Interviewer: A lone tyrosine is the only aromatic residue in this site, among leucines and charged side chains on the delta subunit of methyl-viologen-reducing hydrogenase from Desulfofervidus auxilii.

The target sequence is: MKKLVIFFCQNLSYKKEEIFKVLDFPSEISIRLIPIPCSAEISVGLLLKILETDLDAIFILTCPETSCQSGEGSIRAKKRVEYTQEILEELGLGKDRLVMFEVDDSENLQQIGRNIKKKCLSIT

The starting minibinder, 73 residues long, is: NEEDEELFEMLLGMSAPAVLRKLIRLIWNFIERIEDDGDDDDDEDEYIKEARKFVRKLKKLLKLVAKKRKEEQ

In silico complex, binder last:
Amino acid sequence: MKKLVIFFCQNLSYKKEEIFKVLDFPSEISIRLIPIPCSAEISVGLLLKILETDLDAIFILTCPETSCQSGEGSIRAKKRVEYTQEILEELGLGKDRLVMFEVDDSENLQQIGRNIKKKCLSIT
Amino acid sequence: NEEDEELFEMLLGMSAPAVLRKLIRLIWNFIERIEDDGDDDDDEDEYIKEARKFVRKLKKLLKLVAKKRKEEQ
């Protein structure tokens, strides 16, 4: 059983239940879907704390950079995610344990769900 | 150097998953100690440089542990 944390920005036009339904994960994947007011609240320290636990991956669903209501929120989050990915790669864990996606619409969200499922199958 | 030797010996006694968790914890603790100084854009880049130096040191230890385990097989 794979264990995931998925953060999502509350500025997205989706409620938690809608995101869960659209992603449509099989029962073999255990998901904790966590709303955040803005992706800028994600820090390197927080991501590493979560990754230290018995968890397979973190995914982050954020607004596109061009439409972020906080102005710089998704840009700051992207830098922090990229640095955390660098650390994971240095340790040999690979980049797929932490991935950020920009969500444009519901079809894009469905594709993100398929991408997440594929990445989970490749994680050992 | 004595601290690095103690860490090396500790890591040798751990399973591979435990080693990775320990390294993640050490990195997280290090970042927490220095993160308070980098709240604006330029300062955030500065603390990242210090964290990279620390991570490179831990990566070298990880390589030494892996090498030592391979030699002892």
């Amino acid at each position: 059983m794979k264990k995931l944390v998925i953060f999502f920005c509350q500025n997205l036009s989706y409620k938690k239940e809608e995101i869960f339904k659209v992603l449509d994960f099989p029962s073999e994947i255990s998901i904790r879907l966590i709303p955040i007011p803005c992706s800028a609240e994600i820090s390197v320290g927080l991501l590493l704390k979560i990754l230290e636990t018995d968890l397979d991956a973190i995914f982050i669903l954020t607004c596109p950079e061009t439409s972020c209501q906080s102005g710089e929120g998704s840009i700051r989050a992207k830098k922090r995610v990229e640095y955390t990915q660098e650390i994971l790669e240095e340790l040999g864990l690979g980049k797929d344990r932490l991935v950020m996606f920009e969500v444009d619409d519901s079809e894009n969200l469905q594709q993100i769900g398929r991408n997440i499922k594929k990445k989970c199958l490749s994680i050992t | 150097n004595e601290e690095d030797e103690e860490l090396f010996e500790m890591l040798l006694g751990m399973s591979a998953p435990a080693v990775l968790r320990k390294l993640i914890r050490l990195i997280w603790n290090f970042i927490e100690r220095i993160e308070d100084d980098g709240d604006d854009d330029d300062d955030e880049d500065e603390y990242i440089k210090e964290a990279r130096k620390f991570v490179r040191k831990l990566k070298k230890l990880l390589k030494l542990v892996a090498k030592k385990r391979k030699e002892e097989q």

How do they meet?

Designer: Every structure and binding effect here comes from computation, with nothing measured. The binder's second helix covers target L48, L91 and L93 and forms salt bridges with target E52 and D54. Its third helix lies along that tyrosine, target Y83, and nearby I87 and E90. Each step edits the parent, meaning the best binder so far.

Interviewer: What does I24->L + K59->Y do?

Designer: Predicted affinity falls sharply. In the parent, I24 on the second helix rests against target L48 and E52, and K59 on the third against target E90. The variant has no reliable docked structure, so its contacts cannot explain the loss.

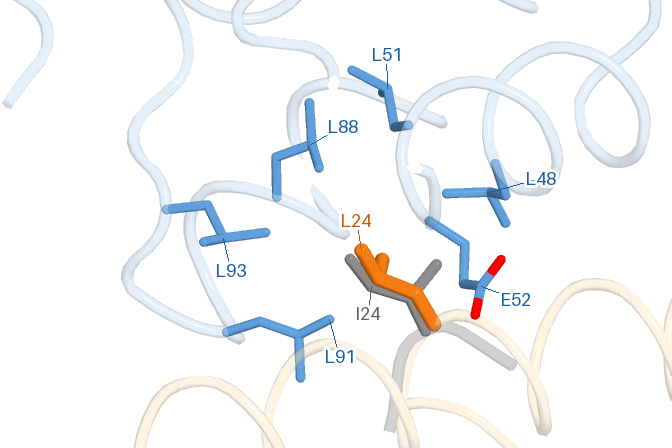
I24->L near target L48, E52 and L93, with the old side chain gray, the new one orange and target residues blue. Here and below, any dashes link polar atoms that lie close in one sampled model; a bond that most other predictions lack is treated as absent in the text.

Interviewer: And I31->Y + L62->I?

Designer: That is predicted to weaken binding greatly, leaving the binder's placement uncertain. Second-helix I31 only grazes target V44, L48 and I87, and third-helix L62 grazes target L91. Light contact may not mean there is room for a ring.

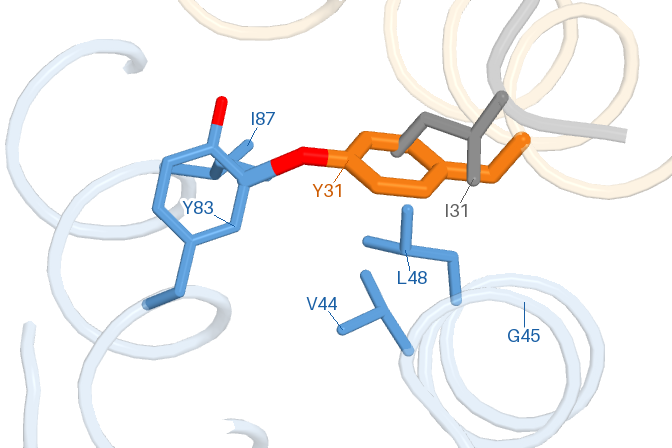
I31->Y beside target V44, L48, Y83 and I87.

Interviewer: How does R21->N + E44->K fare?

Designer: Predicted binding is far weaker, with no dependable pose. Binder R21, on the second helix, pairs with target D54, and E44, on the third, with target R80. Neutralizing one charge and reversing the other plausibly costs both salt bridges.

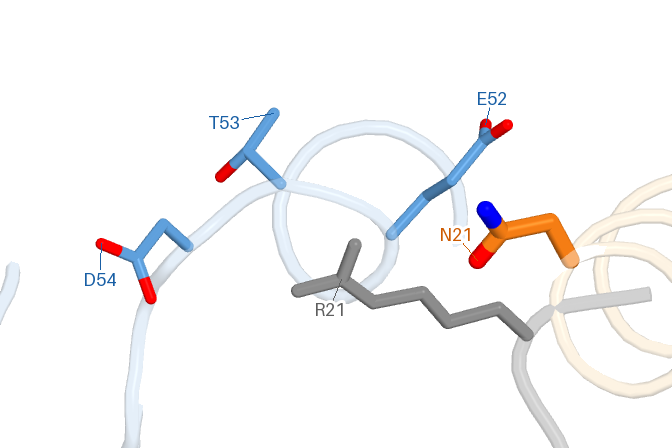
R21->N beside target E52, T53 and D54.

Interviewer: What about E32->G + L62->F?

Designer: Computed affinity drops steeply. Second-helix E32 only brushes target K49, as L62 does target L91, and the variant cannot be placed, so contacts explain little. Glycine's flexibility may destabilize the helix.

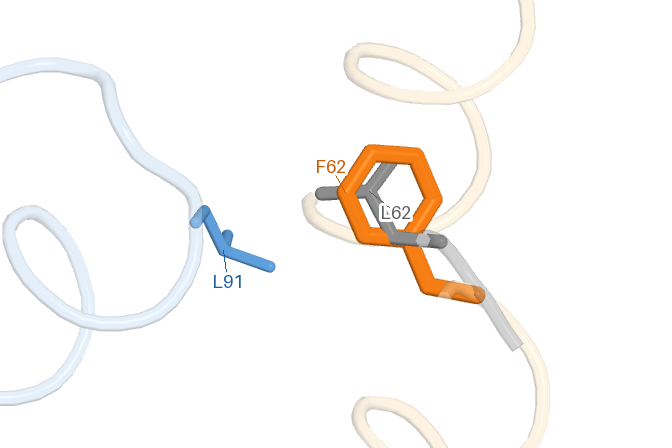
L62->F beside target L91.

Interviewer: The next step is E32->R + E44->A + K59->I.

Designer: Predicted affinity falls, though less severely. Alanine cannot keep binder E44's salt bridge to target R80, which may contribute. What the other new side chains do near target K49 and E90 is unresolved.

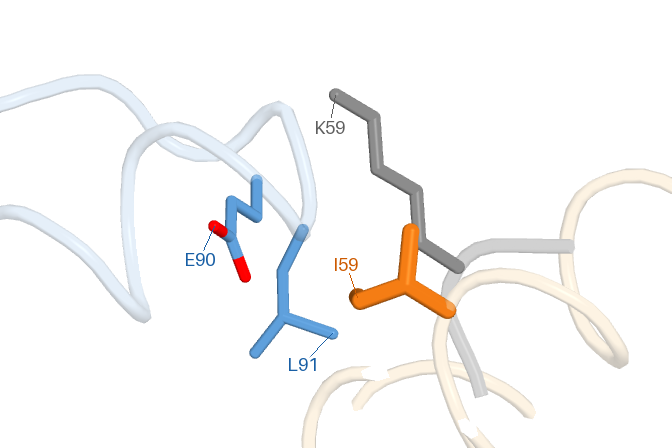
K59->I beside target E90 and L91.

Interviewer: What comes of W28->R + V55->A?

Designer: It is predicted to strengthen binding, and becomes the parent. On the second helix, W28 lies against target L48 and K49. Arginine keeps both contacts and adds a salt bridge to target E52, so a long hydrocarbon stem with a positive tip seems to suit this spot. On the third helix, V55 touches target I87 and E90, while the smaller alanine meets E90 and L91.

Elsewhere, binder R21 gains packing against target E52 and T53, and binder I24 against target L51, while binder A51 and R52 lose their hold on target Y83. Neither edit can take the credit alone.

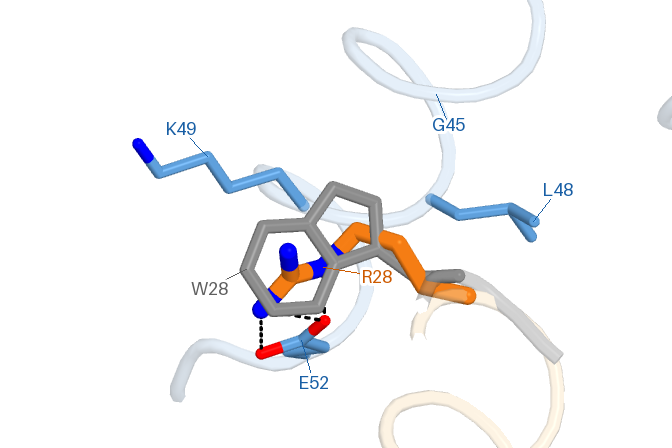
W28->R beside target G45, L48, K49 and E52.

Interviewer: From that parent, what does R21->Y + A51->W + A55->S do?

Designer: Predicted affinity plunges, and no trustworthy pose emerges. Binder R21 loses its charge beside target E52, and A55 turns polar beside target L91. Third-helix A51 only skims target I87, but tryptophan may be too large for the gap.

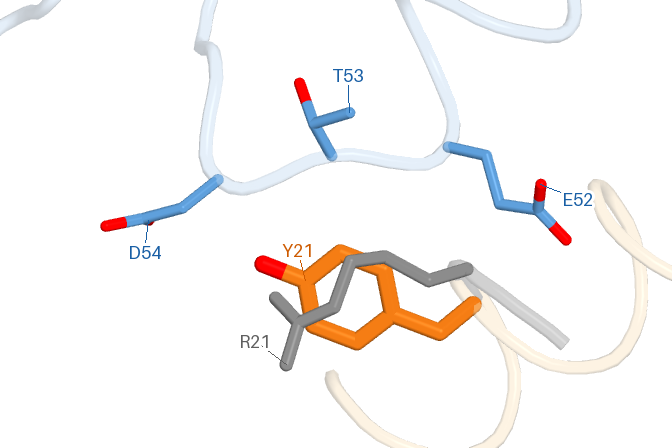
R21->Y beside target E52, T53 and D54.

Interviewer: And I24->V + I31->M + I48->L?

Designer: Binding is predicted to weaken greatly. Binder I24 fits against target L48, L51 and E52, third-helix I48 against target V44 and Y83, and I31 sits at the fringe. The new contacts are unknown, but all three replacements are hydrophobic, which suggests that shape matters too.

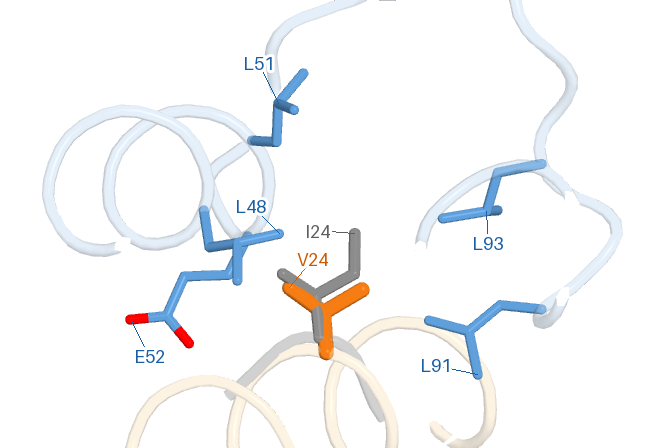
I24->V among target L48, L51, E52, L91 and L93.

Interviewer: What happens with I27->M + I48->V + A55->F?

Designer: There is a large fall in predicted affinity, with no settled pose. Second-helix I27 and third-helix A55 both press on target L91, so phenylalanine may crowd that junction. Valine also offers less reach than I48 toward target V44 and Y83.

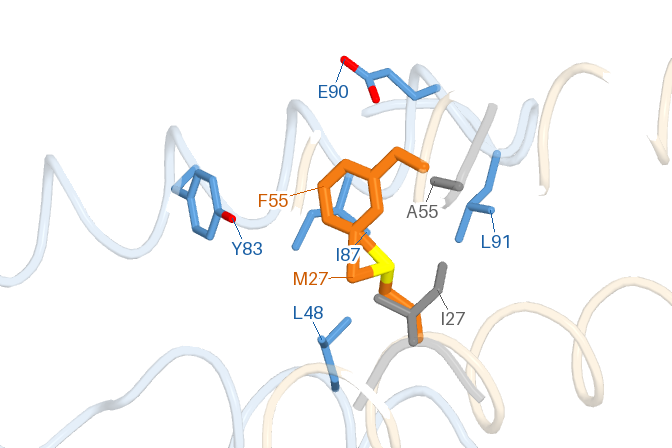
A55->F and I27->M near target L48, Y83, I87, E90 and L91.

Interviewer: What about R21->E + R25->E?

Designer: Predicted binding weakens sharply. Both second-helix arginines lie against target E52, with R25 forming a salt bridge. Afterward, binder E21 sits near target D54 and binder E25 near target E52, acid facing acid. Repulsion is the likely cause, and a new salt bridge from binder loop residue D41 to target R80 does not make up the loss.

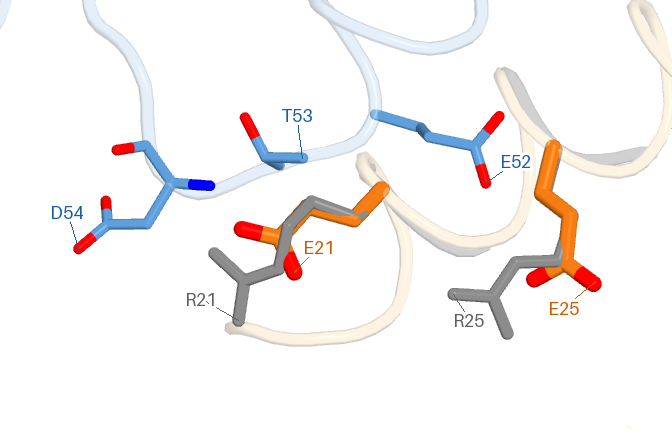
R21->E + R25->E beside target E52, T53 and D54.

Interviewer: Next comes R21->H + A51->G + L58->N.

Designer: Modelled affinity falls a long way, and the docking is uncertain. Mostly neutral histidine replaces arginine beside target E52 and T53. Binder A51 and L58 only lightly touch target I87 and L91, respectively, but glycine and asparagine may unsettle the third helix.

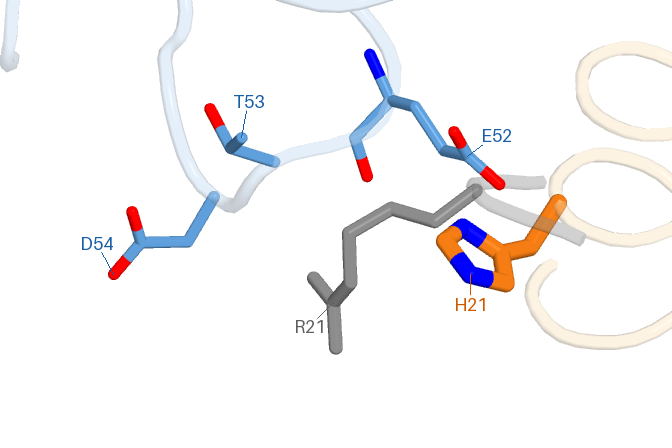
R21->H beside target E52, T53 and D54.

Interviewer: How does R28->F + A51->I compare?

Designer: It is predicted to weaken binding substantially, with no clear pose. Phenylalanine might cover target L48, but cannot reproduce R28's salt bridge to target E52. Added bulk at binder position 51, near target I87, could also contribute.

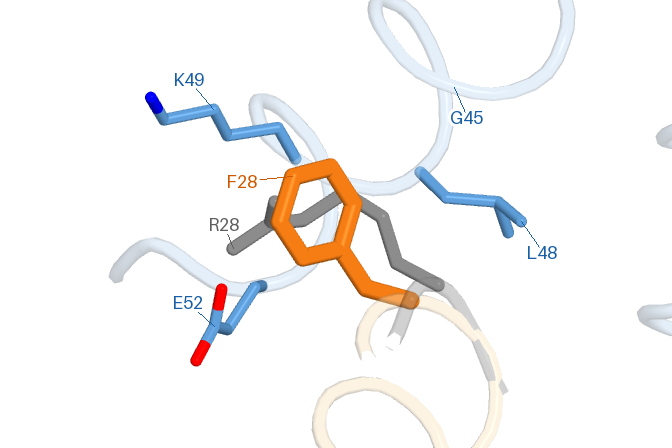
R28->F beside target G45, L48, K49 and E52.

Interviewer: And I27->T + E44->D + K59->L?

Designer: Predicted affinity drops heavily. Binder I27 and K59 both contact target L91, while E44 reaches target R80 and Y83. With no reliable new structure, I can only infer that threonine covers the hydrophobic patch poorly, or that aspartate keeps the charge but falls short.

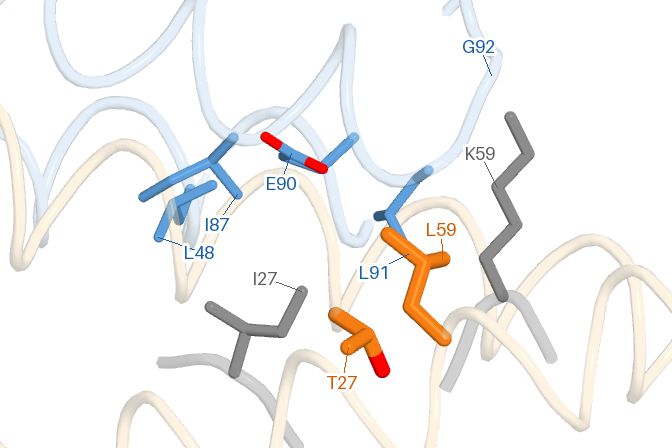
I27->T and K59->L, with the variant laid onto the parent's pose, near target L48, I87, E90 and L91.

Interviewer: What does I31->D + D45->G give?

Designer: Much weaker predicted binding, and no credible placement. Aspartate brings a charge toward hydrophobic target V44, L48 and I87, where shedding water would be costly. Glycine removes the side chain with which third-helix D45 hydrogen-bonds to target Y83.

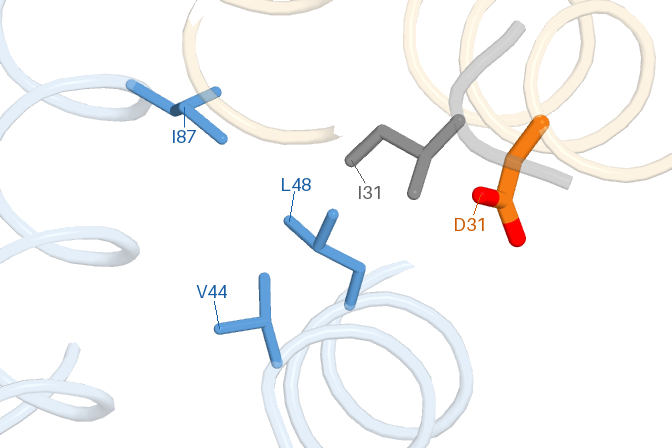
I31->D beside target V44, L48 and I87.

Interviewer: What about I27->W + E44->D?

Designer: Expected affinity falls far below the parent's, leaving the new contacts undetermined. Tryptophan may overfill I27's place against target I87 and L91. The shorter acid facing target R80 is present again, so the two effects cannot be separated.

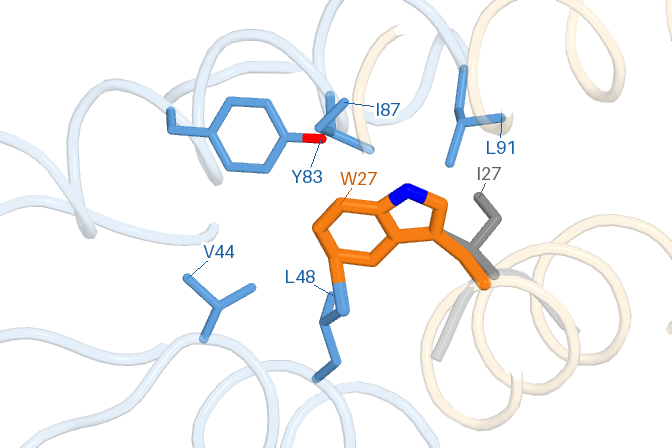
I27->W among target V44, L48, Y83, I87 and L91.

Interviewer: How does R28->Y + D45->W + R56->H turn out?

Designer: This step is predicted to weaken binding severely. In the parent, R28 pairs with target E52, third-helix R56 pairs with target E90, and D45 bonds to target Y83. The variant's pose is unclear, but losing two salt bridges is a plausible reason.

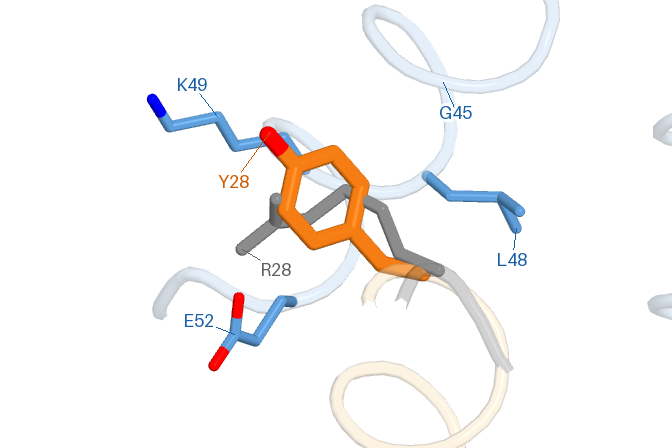
R28->Y beside target G45, L48, K49 and E52.

Interviewer: And D45->E + K59->N?

Designer: Predicted affinity rises, and both edits join the parent. Binder N59 keeps lysine's contact with target L91 and adds a hydrogen bond to the backbone of target E90. Its short amide may be well placed to reach the main chain. Binder E45 gives up aspartate's hydrogen bond and only brushes target Y83, while binder D41 gains a salt bridge to target R80. The new bonds may outweigh the lost one, though neither edit is isolated.

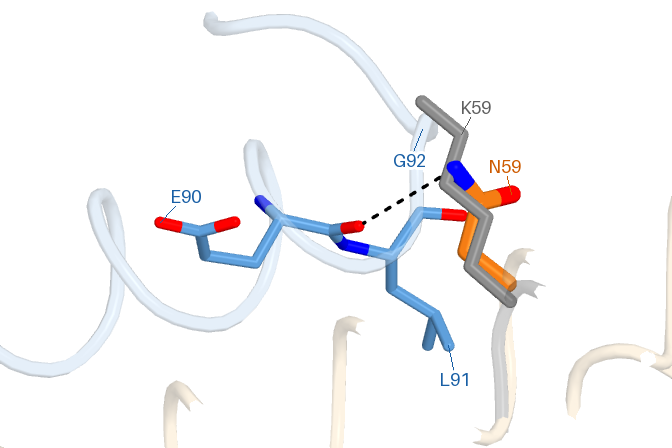
K59->N beside target E90, L91 and G92.

Interviewer: What does V19->I + L20->N + L62->K do?

Designer: Binding is predicted to strengthen, so all three are kept. Where L62 hardly reaches target L91, lysine hydrogen-bonds to its backbone. On the second helix, N20 rests against target L93 as leucine does in the parent, and position 19 makes no lasting contact either way. Binder D41 loses salt bridges to target R76 and R80. The backbone bond is a plausible source of the gain, but the other edits may share in it.

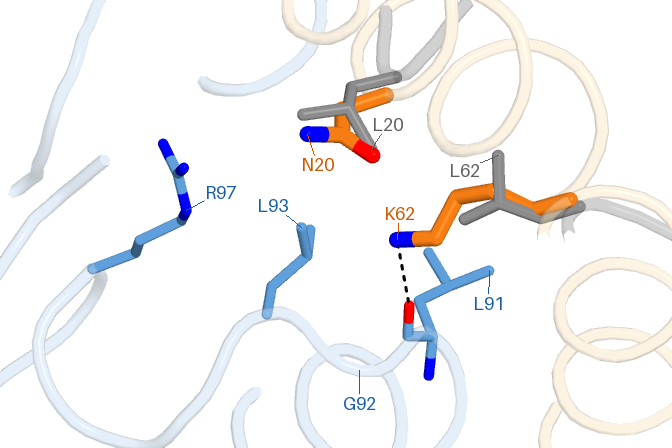
L20->N and L62->K near target L91, G92, L93 and R97.

Interviewer: Which design is best overall?

Designer: The one carrying V19->I + L20->N + W28->R + D45->E + V55->A + K59->N + L62->K. Its predicted affinity is far above the starting binder's, and its interface is modelled with confidence.

Its sequence is: NEEDEELFEMLLGMSAPAINRKLIRLIRNFIERIEDDGDDDDDEEEYIKEARKFARKLNKLKKLVAKKRKEEQ

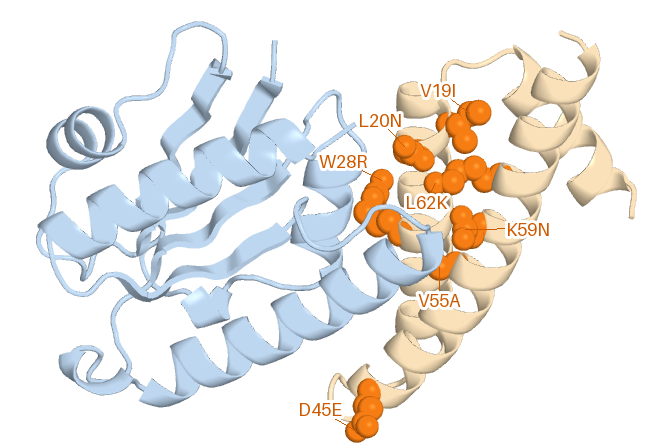
The final complex, with the target pale blue, the binder pale orange and side chains that differ from the start as orange spheres.

Interviewer: So what does this target want from a binder?

Designer: The predictions favor a closely fitted hydrophobic center. Binder I24 covers target L48, L51, L88 and L93, binder L23 and I27 meet target L91, and binder I48 meets target V44 and Y83. Alanines at binder positions 51 and 55 sit against target I87 and L91.

Around that center, they favor complementary charges: binder R21 and R28 for target D54 and E52, binder R52 and R56 for the acidic pair of target E86 and E90, and binder E44 for target R80. At binder positions 59 and 62, they favor polar side chains that bond to the backbone of target E90 and L91.

They disfavor acids at binder positions 21 and 25, aromatics at 28, bulk at 51 and 55, glycine in the helices, and replacing the isoleucines at 24, 27, 31 and 48. Because every step combines edits, these are patterns across variants, and each position's own share remains an inference.